User: A phenylalanine on a loop of small ribosomal subunit protein uS8, from Termititenax, lies at the center of the site for a 74-residue minibinder.

Target: MATTDSLGDMLTIIRNGSSVGFKQVEMPFSKLRQAVLNVMKREGFIGEVESYQKEGTPHYYLKVTLKYGPAGEKVLHHLERLSKPGRRVYLPKDKIPRVRNGYGTIVLTTPKGVLSGKEARLKKIGGEAICRMW

Starting binder: MKKLTEEEIEEAAEEAVEALRAKDEKKLAEISKRLAEAIGIEPIIDPAILKAGVDPEKYGRLLRAALRNARKNQ

The two are predicted to dock like this:
Amino acid sequence: MATTDSLGDMLTIIRNGSSVGFKQVEMPFSKLRQAVLNVMKREGFIGEVESYQKEGTPHYYLKVTLKYGPAGEKVLHHLERLSKPGRRVYLPKDKIPRVRNGYGTIVLTTPKGVLSGKEARLKKIGGEAICRMW
Amino acid sequence: MKKLTEEEIEEAAEEAVEALRAKDEKKLAEISKRLAEAIGIEPIIDPAILKAGVDPEKYGRLLRAALRNARKNQ
């Protein structure tokens, strides 16, 4: 048995795929993974997020379309895991940072769902800082 | 249904590195098609990476890692 960092694994899959020019990547489904991906899509860092059941199994997967600029330039320049199983990071509502002066995004889990830093500040709610990107 | 072998991953990565050095878009497309047939996600490699000016050796290391991750979902 291995301790797995489910979100860390997903972020690594996306980071590596984006760096090598994959158009799509897949990972096992979880509601938490899907919620984080939906924030990334809303913020413009990835394309479509789909879920599907793999043929012949009870297992569900997420398929993520990666996003690139018109000249092939990277859209996702940096993707960093913040809170980890062995070192959690919690931010109160008044200490949610702006990432790269607004060009980037931080993602938090909150009692009101998985939100971007902007959304969490508007809702005046803090949470666990999952990752940041630009 | 056939999973990528470690040998196939190494071969694809080496071919991709050489295609990047030669700026051979056609070869990258061939590699991408072969990999897509093996892992079921089409298309996998976007030739636009030639325009991005990636370091071929770094690309090879990252491609190996990305393919190993993709293999886990086969």
């Amino acid at each position: 048995m291995a301790t797995t960092d489910s979100l860390g694994d997903m972020l690594t899959i996306i980071r590596n795929g984006s760096s090598v020019g994959f158009k799509q990547v897949e990972m096992p489904f979880s509601k938490l993974r899907q919620a984080v991906l939906n924030v990334m899509k809303r913020e413009g860092f990835i394309g479509e997020v789909e879920s599907y059941q793999k043929e012949g199994t009870p297992h569900y997967y997420l398929k993520v379309t990666l996003k690139y600029g018109p000249a092939g330039e990277k859209v996702l320049h940096h993707l960093e895991r913040l809170s980890k199983p062995g070192r959690r990071v919690y931010l109160p509502k008044d200490k949610i940072p702006r990432v790269r002066n607004g060009y980037g995004t931080i993602v938090l889990t909150t009692p009101k769902g998985v939100l971007s830093g902007k959304e969490a500040r508007l809702k005046k709610i803090g949470g666990e800082a999952i990752c940041r990107m630009w | 249904m056939k999973k990528l072998t470690e040998e196939e991953i190494e071969e694809a990565a080496e071919e991709a590195v050489e295609a990047l050095r030669a700026k051979d878009e056609k070869k990258l497309a061939e590699i991408s098609k072969r990999l897509a047939e093996a892992i079921g996600i089409e298309p996998i490699i976007d030739p636009a990476i030639l325009k991005a000016g990636v370091d071929p050796e770094k690309y090879g290391r990252l491609l190996r890692a990305a393919l190993r991750n993709a293999r886990k979902n086969q």

How do the two meet?

Expert: That residue, target Phe22, touches both a binder loop and binder helix 4. The structures and outcomes discussed here are computed predictions, plausible but not verified by measurement.

User: Binder Ile41, in that loop, rests on target Gln24 and Glu26. What does Ile41 to Thr do to affinity?

Expert: It leaves predicted affinity about the same. Threonine only grazes target Glu26, and binder Pro43 leaves target Lys23, so those contacts seem dispensable. Ile41 stays.

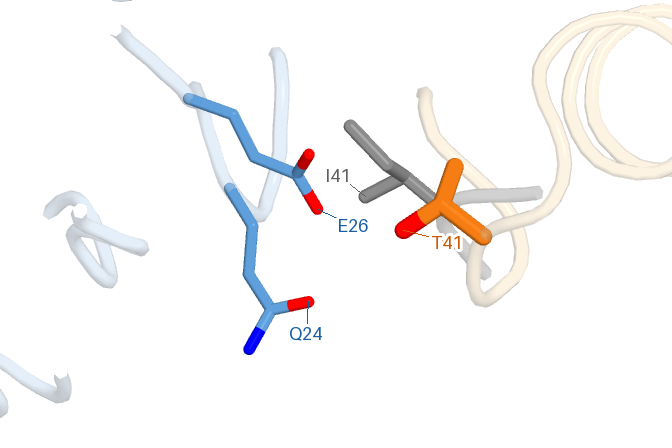
Binder Ile41 to Thr beside target Gln24 and Glu26, with the old side chain gray, the new one orange and target residues blue. In every panel, a dashed line is a polar contact in that particular model; some don't hold up in repeat predictions, and the text doesn't count them.

User: Binder Ile44, also in the loop, lies against target Phe22 and forms backbone hydrogen bonds with it and Lys23. Is Ile44 to Ala a gain, a loss or neutral?

Expert: A predicted gain, making this the best design so far. Alanine keeps only the bond to target Lys23, while binder Asp46 gains contact with target Tyr68. A smaller side chain may let the loop settle better.

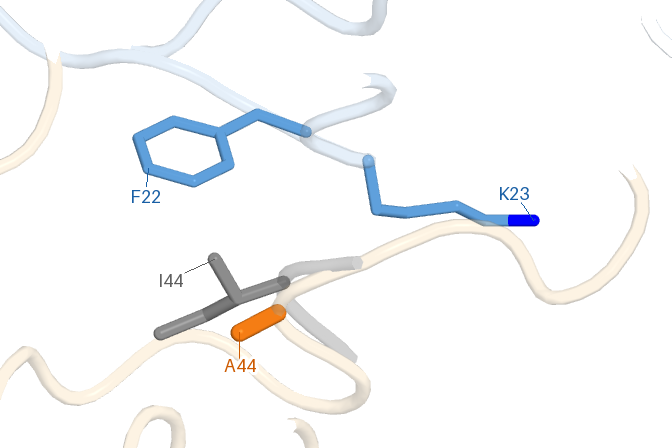
Binder Ile44 to Ala beside target Phe22 and Lys23.

User: Besides touching target Tyr68, binder Asp46 bonds backbone to backbone with target Gly21. Does Asp46 to Ser weaken binding?

Expert: Yes, it is predicted to. Serine keeps the bond but touches target Lys23 instead of Tyr68. Aspartate's negative charge may better suit a position near lysine.

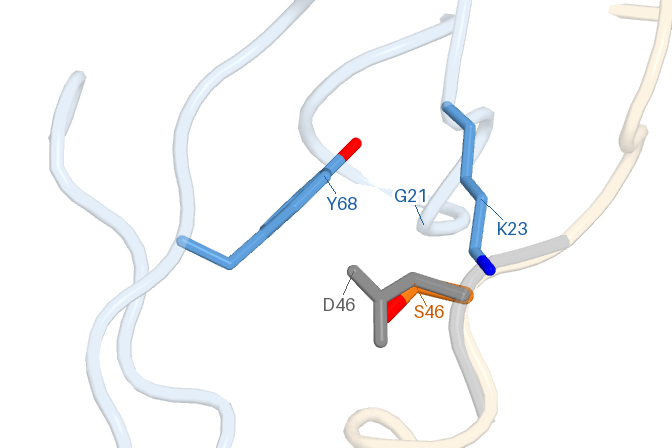
Binder Asp46 to Ser with target Gly21, Lys23 and Tyr68.

User: Binder Ala66, in helix 4, sits against target Asn16 and Phe22. How does Ala66 to Asn affect affinity?

Expert: It sharply reduces predicted affinity, and the binder cannot be placed reliably. A larger, polar side chain probably fits poorly in this tight spot.

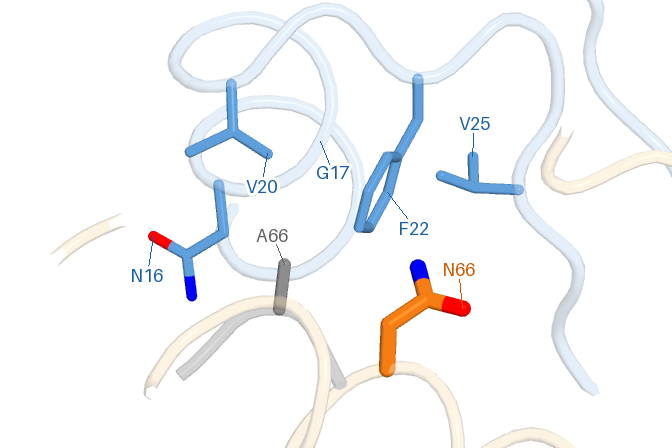
Binder Ala66 to Asn near target Asn16, Val20 and Phe22.

User: Binder Lys51, in helix 3, touches target Ala71. How would you label Lys51 to Phe: gain, loss or neutral?

Expert: A large predicted loss, with no dependable bound arrangement. An aromatic ring may be a poor substitute for a flexible, charged chain here, but the contacts do not explain so large an effect.

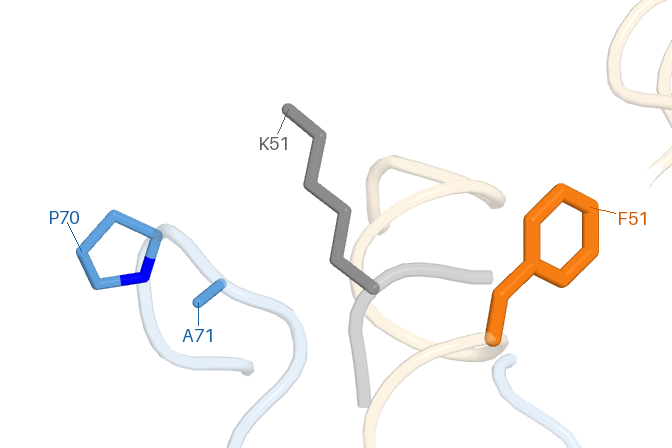
Binder Lys51 to Phe, laid onto the earlier design's pose, near target Pro70 and Ala71.

User: Binder Tyr59, in helix 4, leans on target Val20 and hydrogen-bonds to its backbone. Does Tyr59 to Phe weaken binding?

Expert: Yes, greatly in the prediction, and the binder's position becomes uncertain. Phenylalanine lacks only the hydroxyl, which suggests that its hydrogen bond is an important anchor.

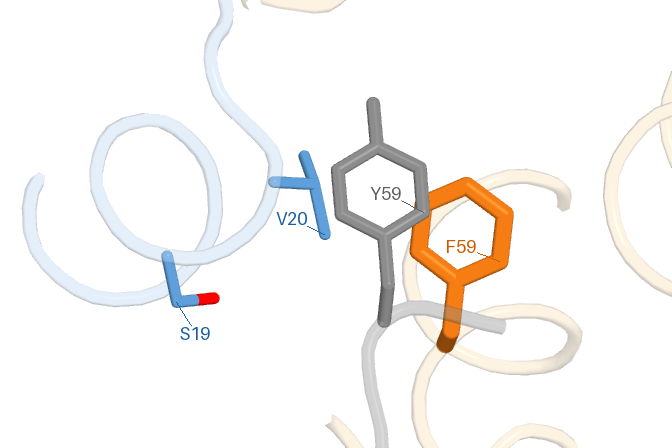
Binder Tyr59 to Phe beside target Ser19 and Val20.

User: In the best design so far, binder Ile41 touches just target Gln24. What does Ile41 to Leu do to affinity?

Expert: It lowers predicted affinity. Leucine adds target Val25 and Lys63, and binder Asn73 settles against target Glu26, but binder Asp46 loses target Tyr68. The extra contacts may come at the cost of the loop's fit.

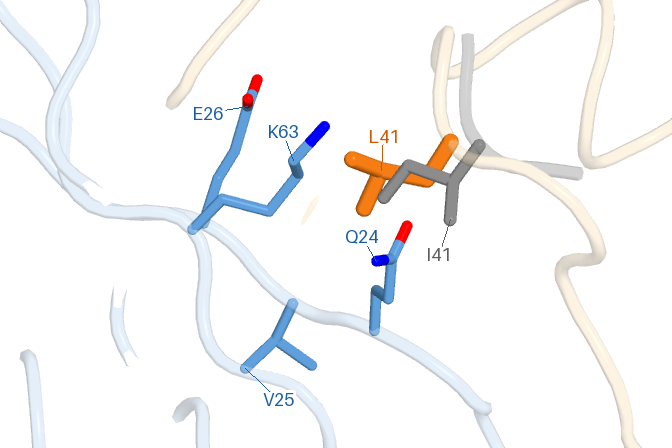
Binder Ile41 to Leu with target Gln24, Val25, Glu26 and Lys63.

User: Binder Gly53, in a loop, has no steady target contact. Binder Asn73, in helix 4, touches target Tyr61, bonds to the backbone of target Glu26, and bonds through its own backbone to target Lys54. Is Gly53 to Asn with Asn73 to Gln a gain, a loss or neutral?

Expert: A predicted gain, and both mutations carry forward. Binder Asn53 makes no lasting contact, while Gln73 lies against target Glu26 and keeps the Lys54 bond. Glutamine's reach may help, though this variant cannot separate the two mutations.

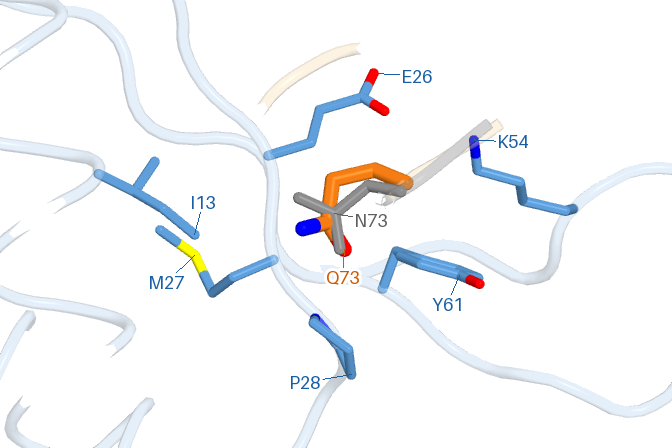
Binder Asn73 to Gln near target Glu26, Lys54 and Tyr61.

User: Binder Ile41 still rests on target Gln24. Does Ile41 to Met weaken binding?

Expert: Yes, modelled binding is weaker. Methionine trades that contact for target Val25, Glu26 and Lys63. Like leucine, it lacks the branch next to the backbone that isoleucine and threonine share, which may help shape the loop.

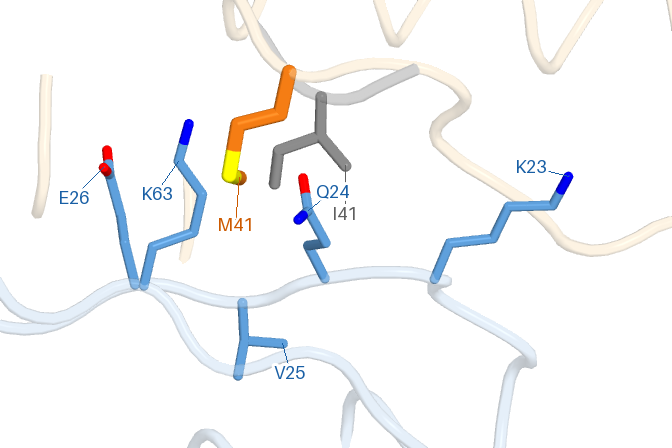
Binder Ile41 to Met near target Gln24, Val25, Glu26 and Lys63.

User: Binder Gln73 contacts target Glu26 and Lys54. What happens to affinity with Gln73 to Asn, keeping binder Asn53?

Expert: Predicted affinity falls steeply. Asparagine regains the bond to target Glu26's backbone but loses Lys54, and binder Asp46 leaves target Tyr68. This points to Gln73 as necessary for the earlier gain, so it stays.

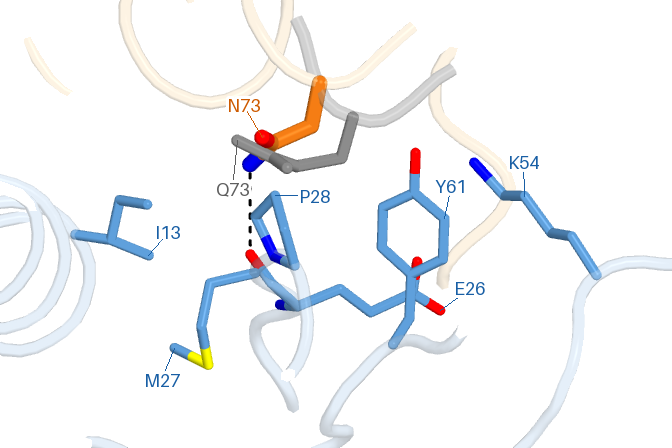
Binder Gln73 to Asn near target Glu26, Lys54 and Tyr61.

User: Binder Ile41 touches target Gln24, and binder Asp46 meets target Gly21 and Tyr68. Label Ile41 to Met with Asp46 to Ser as gain, loss or neutral.

Expert: A predicted loss. Methionine only brushes target Glu26, while serine keeps the backbone bond and rests on target Gly21 instead of Tyr68. Each mutation is unfavorable alone, and neither appears to rescue the other.

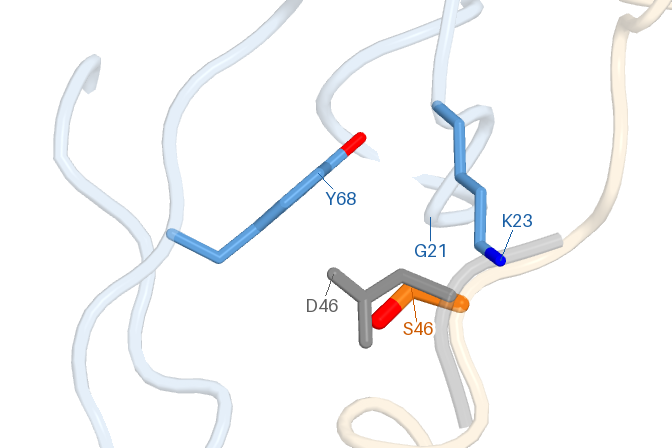
Binder Asp46 to Ser in the paired variant, with target Gly21, Lys23 and Tyr68.

User: Binder Ala44 bonds to the backbone of target Lys23, and binder Leu67, in helix 4, presses on target Phe22. Does Ala44 to Leu with Leu67 to Ala weaken binding?

Expert: Yes, by a wide predicted margin. Binder Leu44 keeps the bond and reaches target Phe22, which Ala67 hardly meets. Contacts with target Gln24 and Tyr68 disappear. Bulk on the loop apparently cannot replace bulk on the helix, though either mutation could be responsible.

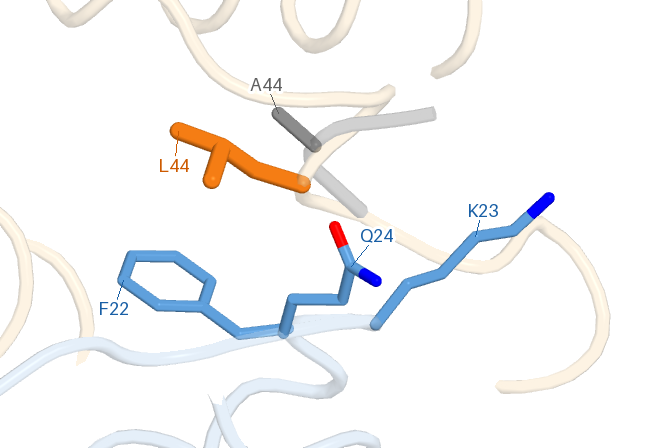
Binder Ala44 to Leu with target Phe22, Lys23 and Gln24.

User: Binder Ile49, in helix 3, sits on target Val20 and Gly21. What does Ile49 to Val do to affinity?

Expert: It raises predicted affinity, giving the best design so far. Valine touches target Gly21 and Tyr68, and binder Leu62 now meets target Ser19. Trimming one carbon may let the surfaces fit more closely.

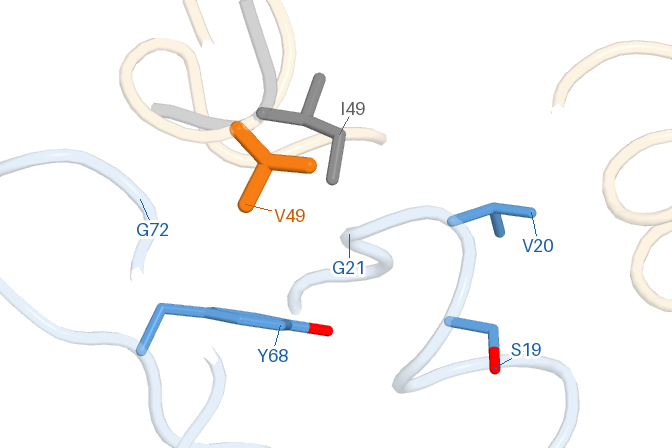
Binder Ile49 to Val near target Ser19, Val20, Gly21 and Tyr68.

User: Binder Ala44 retains its backbone bond to target Lys23. Is Ala44 to Ile now a gain, a loss or neutral?

Expert: A large predicted loss. Isoleucine keeps the bond and touches target Phe22, but binder Ile45 leaves target Gly21. Binder Asp46 also loses target Tyr68 and a salt bridge to target Lys23. Bulk here probably displaces the neighboring loop residues.

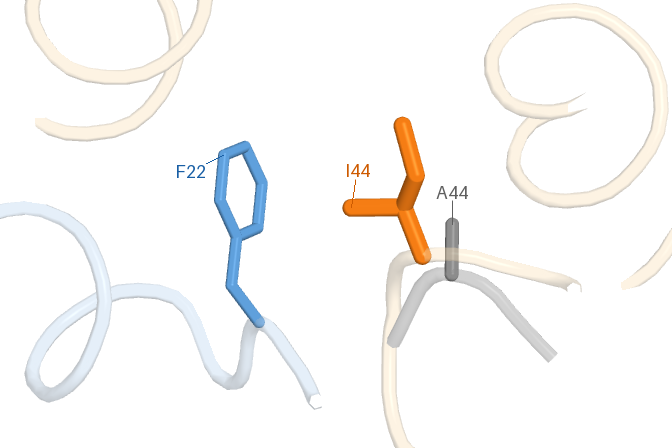
Binder Ala44 to Ile beside target Phe22.

User: Binder Ile39, in helix 2, grazes target Phe22, while binder Ala66 nestles among target Asn16, Val20 and Phe22. Does Ile39 to Ser with Ala66 to Leu weaken binding?

Expert: Yes, computed binding is far weaker. Serine has no stable contact, leucine touches only target Phe22, and the binder shifts. Its Val54 and Lys58 reach target Val20, and Lys58 bonds to target Ser19. However, it loses the Tyr59 hydrogen bond, the Asp46 salt bridge and Ile45's contact with target Phe22. Crowding by leucine would fit the Ala66 to Asn result, but serine may contribute.

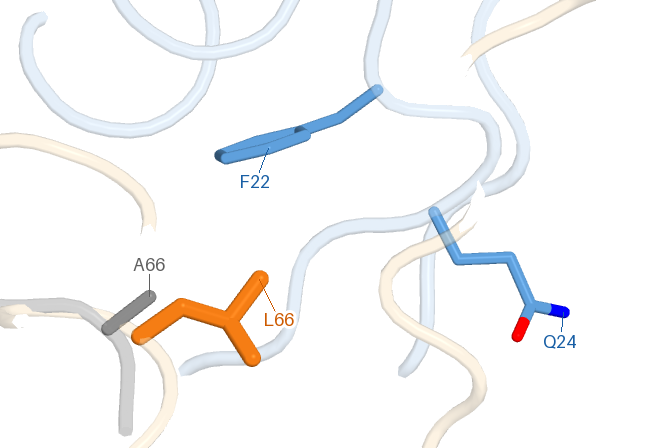
Binder Ala66 to Leu near target Phe22 and Gln24, with the old binder laid onto the new pose.

User: In helix 4, binder Leu63 touches target Val20 and Phe22, and binder Leu67 also meets that ring. What does Leu63 to Ile with Leu67 to Met do to affinity?

Expert: It greatly reduces predicted affinity. Isoleucine keeps only target Val20, and methionine just skims Phe22. Binder Lys51 gains target Ala71, but binder Ile45 and Val49 leave target Gly21, and Val49 also loses target Tyr68. Shape seems to matter beyond hydrophobicity, although neither mutation is tested alone.

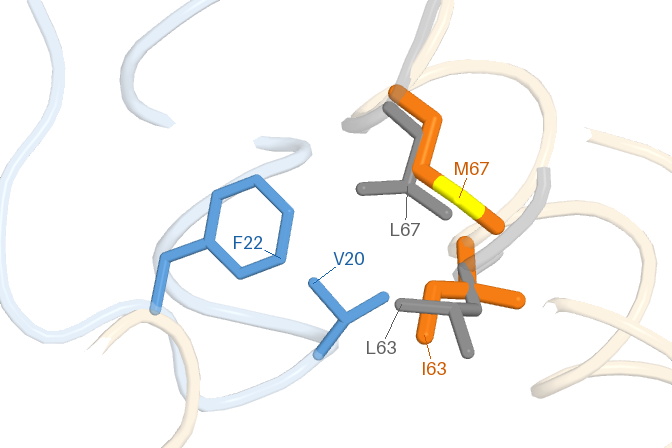
Binder Leu63 to Ile and Leu67 to Met with target Val20 and Phe22.

User: Which design is best overall?

Expert: The one combining Ile44 to Ala, Ile49 to Val, Gly53 to Asn and Asn73 to Gln. It is predicted to bind far better than the starting binder, with a confidently modelled interface.

Final binder: MKKLTEEEIEEAAEEAVEALRAKDEKKLAEISKRLAEAIGIEPAIDPAVLKANVDPEKYGRLLRAALRNARKQQ

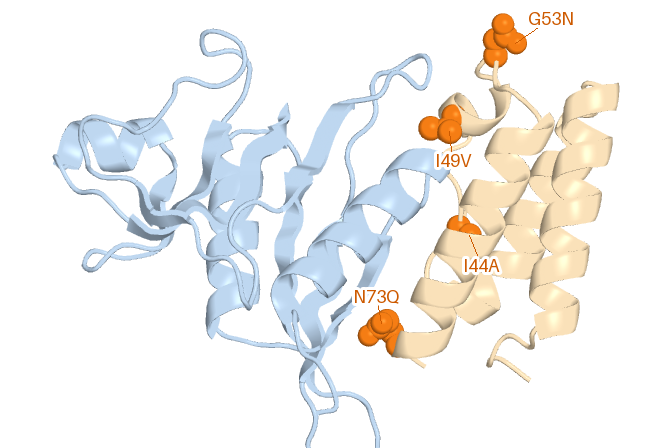
The whole final complex, with the target pale blue, the binder pale orange and side chains that differ from the start as orange spheres.

User: What does this target want from a binder?

Expert: The predictions favor a close hydrophobic fit around target Phe22, supplied by binder Ile45, Leu63, Leu67 and a small Ala66. Binder Tyr59 appears to need its hydroxyl for the backbone of target Val20. In the binder loop, a small Ala44 and an acidic Asp46 bond to the backbones of target Lys23 and Gly21, with the aspartate also pairing with that lysine's charge. Around this core, the predictions favor compact binder Val49 against target Gly21 and Tyr68, and long, polar binder Gln73 against target Glu26.

On the binder, they argue against bulk at 44 or 66, leucine or methionine at 41, serine at 46, phenylalanine at 51 or 59, and reshaping the leucine pair at 63 and 67.